# Nanobody substitutions against a DUF4326 protein

The target was the DUF4326 domain-containing protein from a Caulobacteraceae bacterium.

Target sequence: MHDKTTVVHNKKTPYEIYIGRPSKWGNPFKVGIHGKRGECIELYRDWIHQPKQKELFDAAQKELKGKVLGCWCSPNPCHGDVLKEIVDSL

Starting nanobody, numbered sequentially along the chain: QVQLQESGGGLVQAGGSLRLSCAASGNIGDDRFDGWYRQAPGKERELVAGILSEGRAVYADSVKGRFTISRDNAKNTVYLQMNSLKPEDTAVYYCAVTDLGRRSSGEPEDYWGQGTQVTVSS

Co-folded model of the target and the binder:
């Protein structure tokens, strides 16, 4: 049982919840269009913290806490790190 | 059908200012990212400034403190105020809108303008 939410590579480690596209958790900011990887992650951070995204923000805290999250990006930085921060701040 | 029209480009001396406008028509969702991008000859297009639905703005490091993005929701128009212009700012500037409300369908939709030339002489 995990006390903390973790992010793993979806092809290397079993996971409980997929957080890539297409899913409501996916990062809508594309590397090569909206910026480099770090810039797209910061756009995602800014976006999900907007008041109009409260439903998604609250859903992350409710649904992702203590879960193993799968995406293509791990161990590289990605938007899953933002989701983990949101959940771990409880 | 979404259409974007840029205006305000032109030739300006270094140190000068320009204000770009991007008027949008058609149906774009209210969860959106409005951006200004630029592309100089032989270089990749880069995001210069962007603004989220609730007003948070982001800037490329090369333009911070000199450029300001803003949006007038009533006019469905996005502005880029460019101050202290440098020859390195010379590029075609494009506005674009990303519809963020489509993220769970696989890909957000992006709408692009045709571009406006900005030339900064030394």
């Amino acid at each position: 049982m995990h006390d903390k939410t973790t992010v793993v590579h979806n092809k290397k480690t079993p996971y409980e919840i997929y957080i890539g596209r297409p899913s409501k958790w996916g990062n809508p900011f594309k590397v090569g269009i909206h910026g480099k990887r770090g810039e797209c992650i910061e756009l995602y951070r800014d976006w999900i913290h907007q008041p109009k995204q409260k439903e998604l923000f609250d859903a992350a805290q409710k649904e992702l806490k203590g879960k193993v999250l799968g995406c293509w990006c791990s161990p590289n930085p990605c938007h899953g790190d933002v989701l983990k921060e949101i959940v771990d701040s409880l | 059908q979404v259409q974007l029209q840029e205006s305000g480009g032109g030739l300006v001396q270094a140190g000068g200012s320009l204000r770009l406008s991007c008027a949008a028509s058609g149906n774009i969702g209210d969860d959106r990212f409005d951006g200004w991008y630029r592309q100089a000859p032989g270089k990749e297009r880069e995001l210069v400034a962007g603004i989220l639905s609730e007003g948070r703005a982001v800037y490329a490091d090369s333009v911070k403190g000199r450029f300001t993005i803003s949006r007038d929701n009533a006019k469905n128009t996005v502005y880029l105020q460019m101050n202290s212009l440098k020859p390195e700012d010379t590029a075609v500037y494009y506005c674009a809108v990303t519809d963020l409300g489509r993220r769970s369908s696989g890909e957000p939709e992006d709408y692009w303008g045709q571009g406006t030339q900005v030339t900064v002489s030394s």

All structures and effects on binding came from a structure prediction model and its assessment of the interface, not from measurement.

## The CDR loops around target Pro28, Phe29 and Trp47

The first candidate carried R103V and P108L in CDR3. Arg103 had packed on target Trp47 and hydrogen-bonded to the Lys24 backbone, while Pro108 had touched target Pro28 and bonded through its backbone to Lys30. Predicted affinity was about the same, so the parent sequence stayed. Val103 met target Arg21, Gly26 and Pro28, and Leu108 met Arg21, Pro28 and Lys30. Binder Glu107 lost its salt bridge to Arg21, possibly offsetting the new packing.

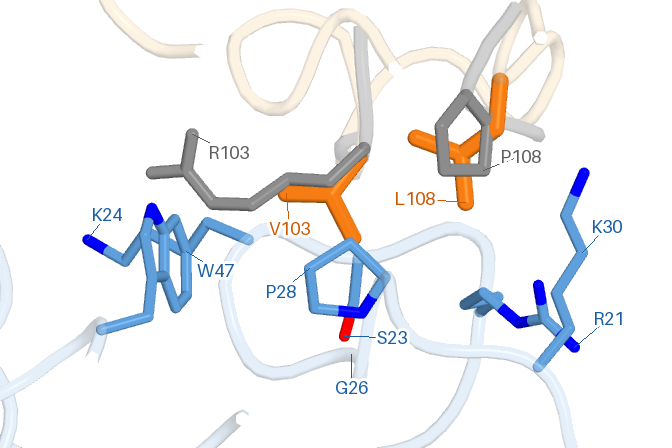
R103V and P108L near target Arg21, Pro28 and Lys30, with old side chains gray, new ones orange and target residues blue. Dashes in these pictures mark polar contacts in a single prediction; only those that persist from model to model count as bonds in the text.

Next came E54L and V58M in CDR2, with L100W in CDR3. Glu54 had contacted target Gln50, Pro51 and Lys52, Val58 had touched Leu43, and Leu100 had rested on Pro28, Phe29 and Trp47. Predicted affinity was far lower, with no reliable binding pose. Tryptophan may have been too large for the leucine's site, though it was not tested alone.

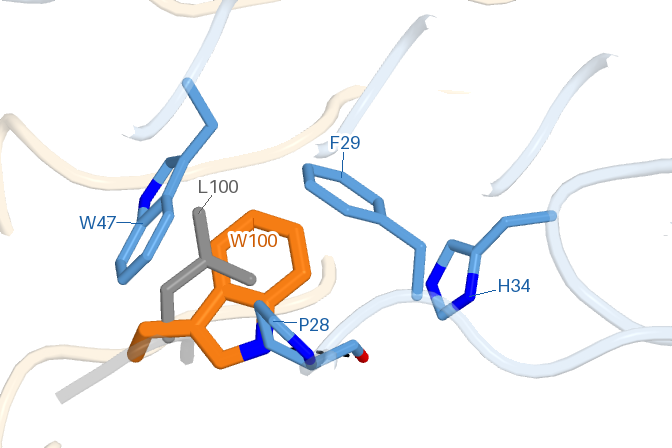
L100W beside target Pro28, Phe29, His34 and Trp47.

D30L in CDR1 was paired with L52Y in CDR2. Asp30 had formed a salt bridge and a backbone hydrogen bond with target Lys52, and Leu52 had sat against target Phe29, Asp46, Trp47 and Gln50. The pair gave much lower predicted affinity and could not be placed confidently. Either the lost charge pair or crowding by the tyrosine ring could have been responsible.

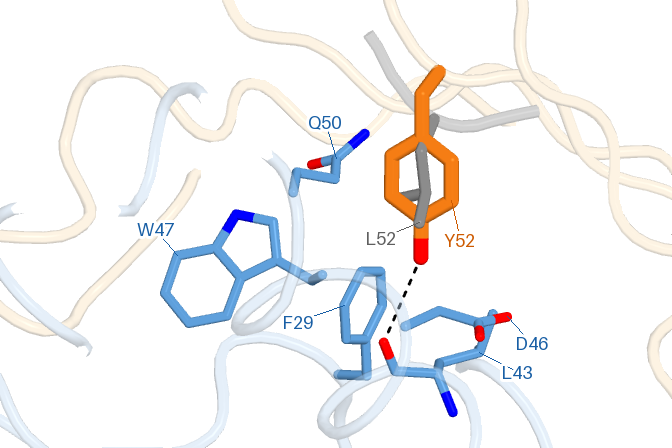
L52Y among target Phe29, Asp46, Trp47 and Gln50.

D30G and R103G removed the side chains that had reached target Lys52 and Trp47, respectively. Predicted affinity hardly moved, and the parent sequence was retained. Gly30 only grazed target Lys52, and Gly103 had no lasting contact, suggesting that neither original side chain was essential.

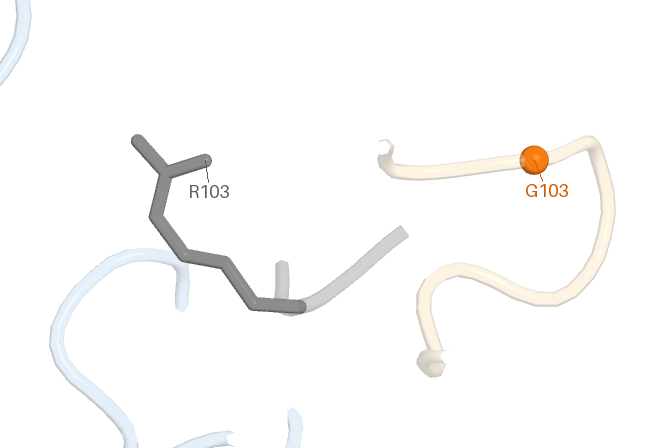
R103G, with the old binder overlaid on the new pose and no target residue near enough to draw.

F33N in CDR1 and L52F altered two residues that shared target Phe29. Binder Phe33 had also packed on target His34 and Leu43, and Leu52 on Asp46, Trp47 and Gln50. This candidate had far lower predicted affinity and no dependable pose. Removing one ring and adding another elsewhere probably disrupted a closely fitted hydrophobic patch.

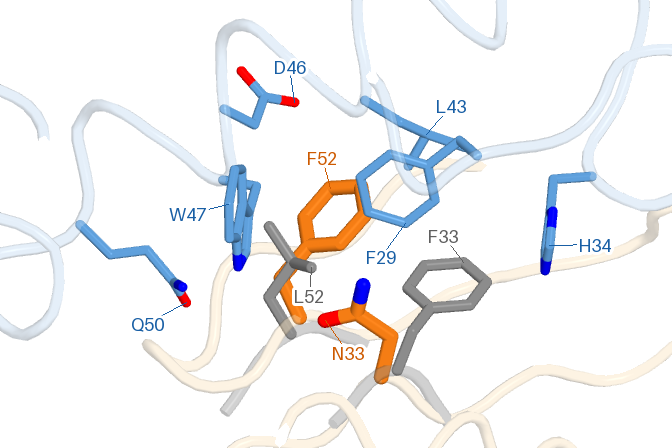
F33N and L52F overlaid on the earlier pose, near target Phe29, His34, Leu43 and Trp47.

## Polar contacts and the hydrophobic patch beside them

D31T, R56P and D110N changed one residue in each CDR. Asp31 had hydrogen-bonded to target Trp47 and Gln53, while Arg56 and Asp110 had formed salt bridges with target Asp46 and Lys30, respectively. Predicted affinity was lower and the pose uncertain. The loss of these polar pairings was a plausible cause, and proline may also have strained CDR2.

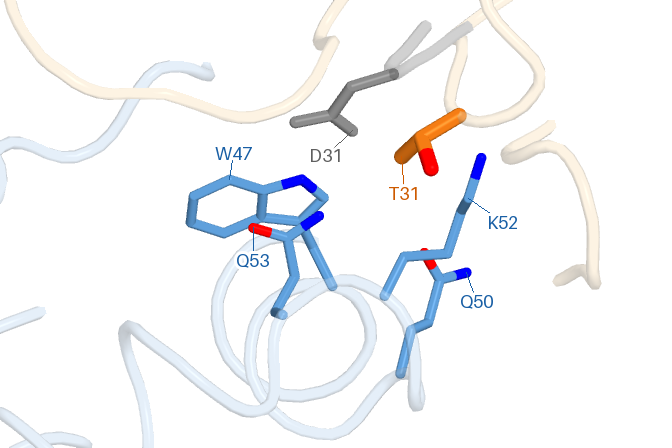
D31T near target Trp47, Lys52 and Gln53.

Within CDR3, L100R, E107R and P108A came together. Leu100 had covered target Pro28, Phe29 and Trp47, Glu107 had paired with Arg21, and Pro108 had contacted Pro28 and Lys30. The result was much lower predicted affinity, without a trustworthy complex. One arginine would have put charge on a nonpolar surface, and the other may have repelled target Arg21.

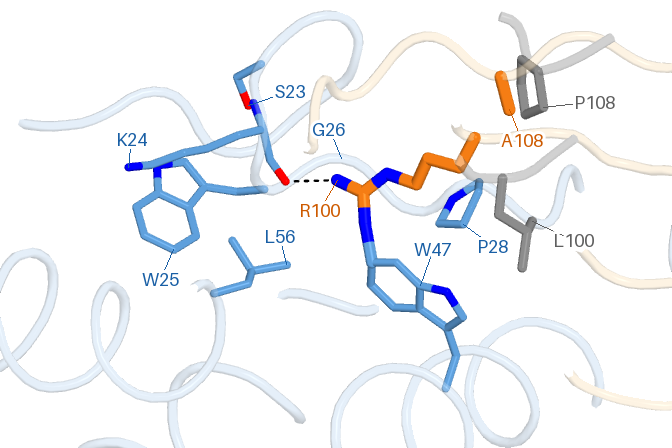
L100R and P108A near target Gly26, Pro28 and Trp47.

F33A removed the ring that had lain on target Phe29, His34 and Leu43, while S53Q lengthened a CDR2 residue that had touched target Lys52. Predicted affinity came out far lower, and the model found no convincing placement. Alanine probably left a gap in the packing, although an effect of glutamine could not be excluded.

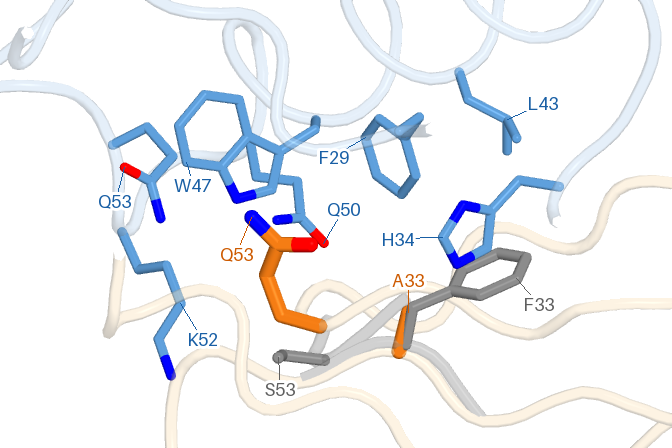
F33A and S53Q overlaid on the earlier pose, near target Phe29, His34, Leu43 and Lys52.

Another candidate combined S53D with R103V. Ser53 had rested on target Lys52, and Arg103 had reached target Lys24 and Trp47. Predicted affinity was higher, and this became the parent sequence. Val103 packed on target Arg21, Gly26 and Pro28, and binder Ser104 met Lys24. Asp53 only brushed target Gln50, and binder Glu54 lost its hold on that loop. Valine may have suited the surface around Pro28, but it had brought no gain alongside P108L, so an acid near target Lys52 may also have mattered.

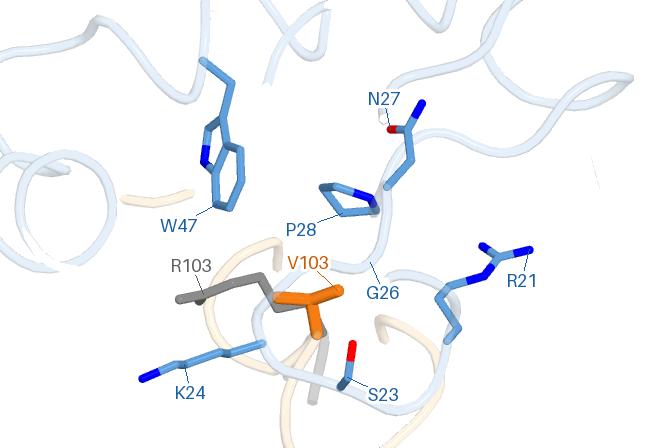
R103V beside target Arg21, Gly26, Pro28 and Trp47.

D31F, F33S and E107P were then made on the new parent sequence. Asp31 had bonded to target Trp47 and Gln53, Phe33 had packed on Phe29, His34 and Leu43, and Glu107 had paired with both Arg21 and Lys30. Far lower predicted affinity followed, with no secure pose. This again fitted a need for the Phe33 ring, though polar groups were removed at the same time.

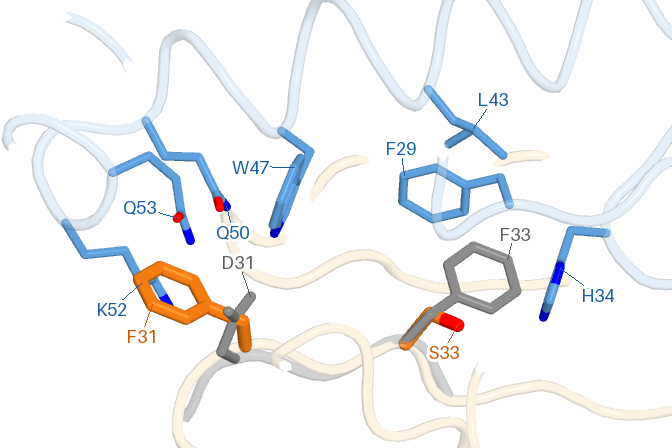
F33S and D31F overlaid on the earlier pose, near target Phe29, His34, Trp47 and Gln53.

D31L replaced the hydrogen-bond partner of target Trp47 and Gln53, and R56E reversed the charge facing target Asp46. Predicted affinity was much lower, and no pose was well supported. A leucine side chain cannot accept hydrogen bonds, and glutamate would likely have repelled Asp46.

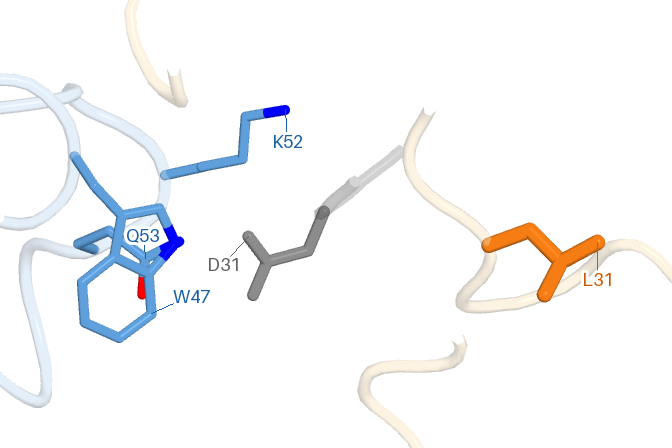
D31L overlaid on the earlier pose, beside target Trp47, Lys52 and Gln53.

## CDR2 along target Leu43 to Lys52, and CDR3 at Pro28

L52N and V58F both faced a target helix, where binder Leu52 had touched Asp46 and Trp47, plus nearby Phe29, and Val58 had touched Leu43. Together they gave far lower predicted affinity and an unresolved pose. Asparagine is close to leucine in size but polar, so it may have weakened the packing, while phenylalanine may have crowded the helix.

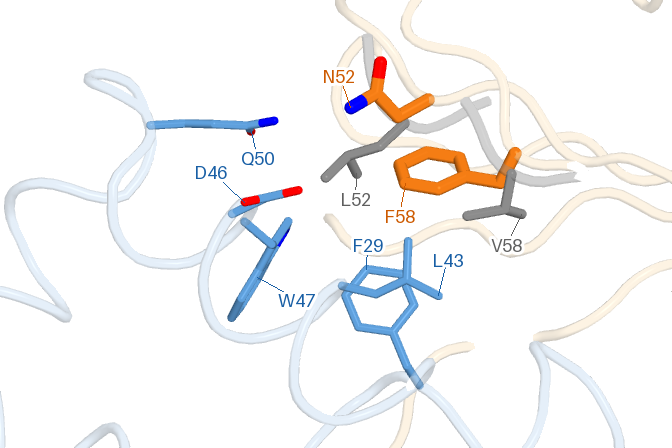
L52N and V58F near target Phe29, Leu43, Asp46 and Trp47.

D53A came with L100M. Asp53 had made only marginal contact with target Gln50, whereas Leu100 had packed on target Pro28, Phe29 and Trp47. Predicted affinity was lower. Met100 kept the same partners and Ala53 touched target Lys52, but binder Glu107 lost its salt bridge to Lys30, and Pro108 came off Pro28. The missing charge or methionine's greater flexibility might have accounted for the decline.

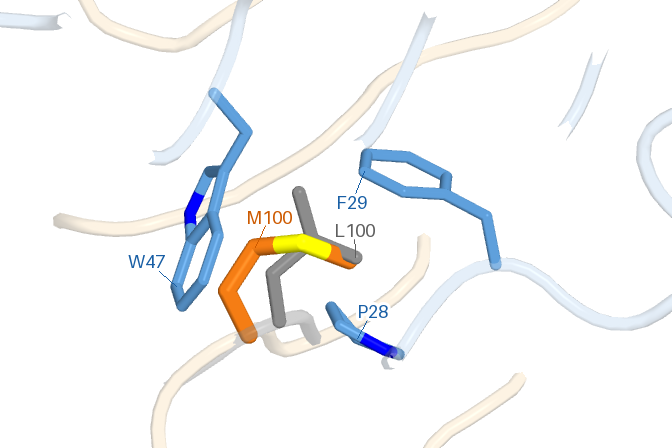
L100M against target Pro28, Phe29 and Trp47.

G29S, E54S and S105I, one in each CDR, replaced residues with no persistent target contact in the parent sequence. The candidate had higher predicted affinity, and all three substitutions were carried forward. Only Ser54 reached the target, at Gln50. Elsewhere, framework Tyr37 gained a hydrogen bond to the target Ile33 backbone and binder Leu52 reached Leu43, while some CDR3 packing was lost. A small resettling of the interface may have mattered more than any single side chain.

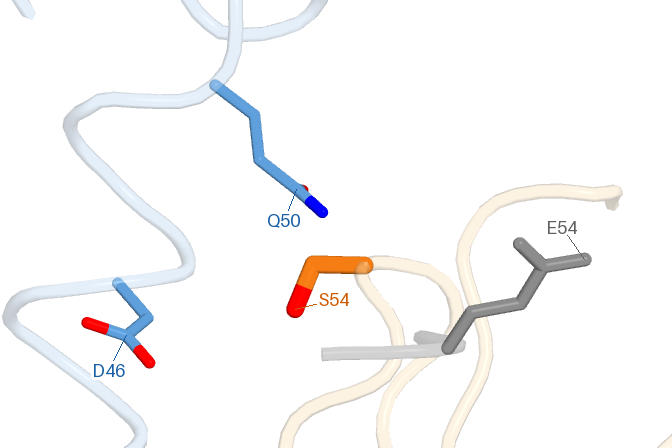
E54S near target Asp46 and Gln50, with the old binder overlaid on the new pose.

D30Y, L52F and D53E followed. The Asp30 backbone had bonded to target Lys52, and binder Leu52 had packed on Phe29, Leu43, Asp46 and Trp47. In this parent sequence, Asp53 had hydrogen-bonded to target Gln50 and paired with Lys52. Predicted affinity was far lower, and the pose shifted. Glu53 kept the salt bridge and Tyr30 scarcely met the target, while binder Phe33 and Leu47 left target His34 and Tyr37 lost its bond to Ile33. The bulkier Phe52 may have levered the nanobody out of position.

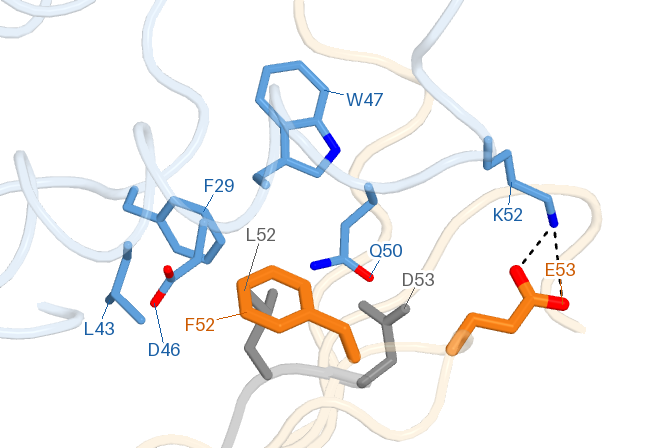
L52F and D53E among target Phe29, Trp47, Gln50 and Lys52.

D53N neutralized the residue that had engaged target Gln50 and Lys52, and P108I replaced a proline that by then only skimmed target Pro28. With higher predicted affinity, this candidate became the parent sequence. Asn53 kept the Gln50 hydrogen bond without the salt bridge, Ile108 packed on Pro28, and binder Leu100 regained target Trp47. Fuller nonpolar contact by CDR3 was a likely explanation.

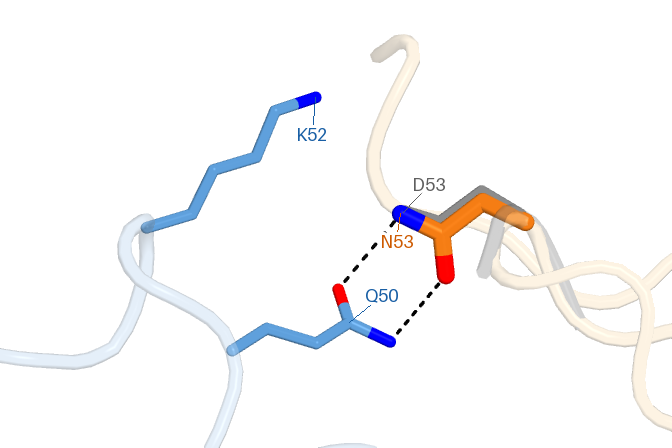
D53N beside target Gln50 and Lys52.

N53D restored the acid where asparagine had bonded to target Gln50, and A57T changed a CDR2 residue without a regular target partner. Predicted affinity was essentially unchanged, and neither was kept. Asp53 paired with target Lys52, while Thr57 made no stable contact. This suggested that the preceding gain owed more to Ile108 than to Asn53.

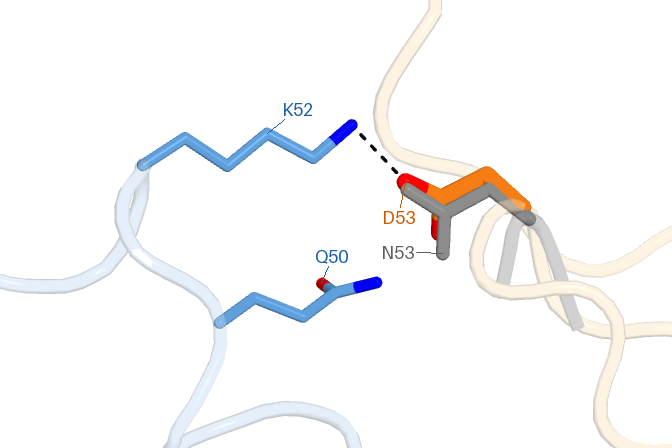
N53D beside target Gln50 and Lys52.

N53S, S104G and I108L were tried together. Asn53 had bonded to target Gln50, Ser104 had lightly touched Lys24, and Ile108 had rested on Pro28. Predicted affinity was lower. Ser53 and Leu108 kept those partners and Gly104 had none, while binder Ser54 lost a hydrogen bond to target Asp46. These modest contact changes did not clearly explain the result.

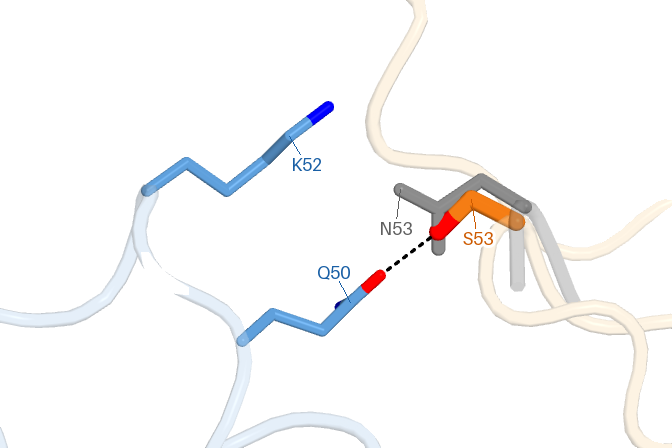
N53S beside target Gln50 and Lys52.

## The whole interface

The best design was the parent sequence established by D53N and P108I. It differed from the start by G29S, S53N, E54S, R103V, S105I and P108I, and had far higher predicted affinity and a confidently modelled interface.

Final sequence: QVQLQESGGGLVQAGGSLRLSCAASGNISDDRFDGWYRQAPGKERELVAGILNSGRAVYADSVKGRFTISRDNAKNTVYLQMNSLKPEDTAVYYCAVTDLGRVSIGEIEDYWGQGTQVTVSS

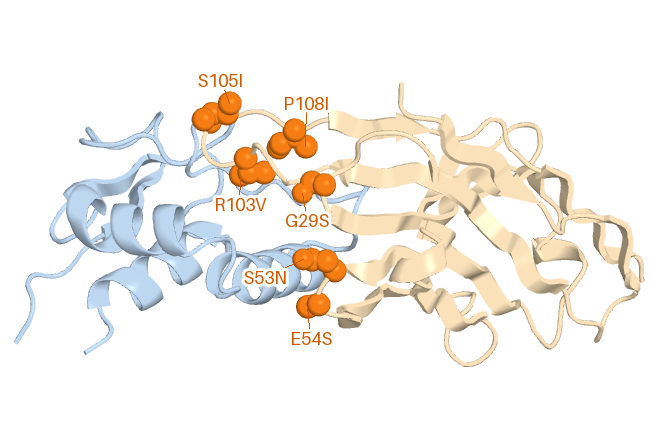
The final complex, with the target pale blue, the binder pale orange and side chains that differ from the start as orange spheres.

The predictions favored keeping a hydrophobic center of binder Phe33, Leu52 and Leu100 over target Pro28, Phe29, Leu43 and Trp47. Beside it, they favored Asp31 bonding to target Trp47 and Gln53, and Arg56 pairing with target Asp46. Every candidate that altered one of these had lower predicted affinity, although none was changed alone. Binder Tyr37, Leu47, Asp61 and Thr98 also contacted the target loop from Ile33 to Lys36, but were never varied.

Predicted gains came at the edges, with branched nonpolar Val103 and Ile108 against target Pro28, asparagine or aspartate at binder position 53, and a small polar serine at 54. The predictions argued against shrinking Phe33, placing bulky aromatic or polar residues at binder positions 52 and 100, making position 31 hydrophobic, and setting like charges opposite target Asp46 or Arg21.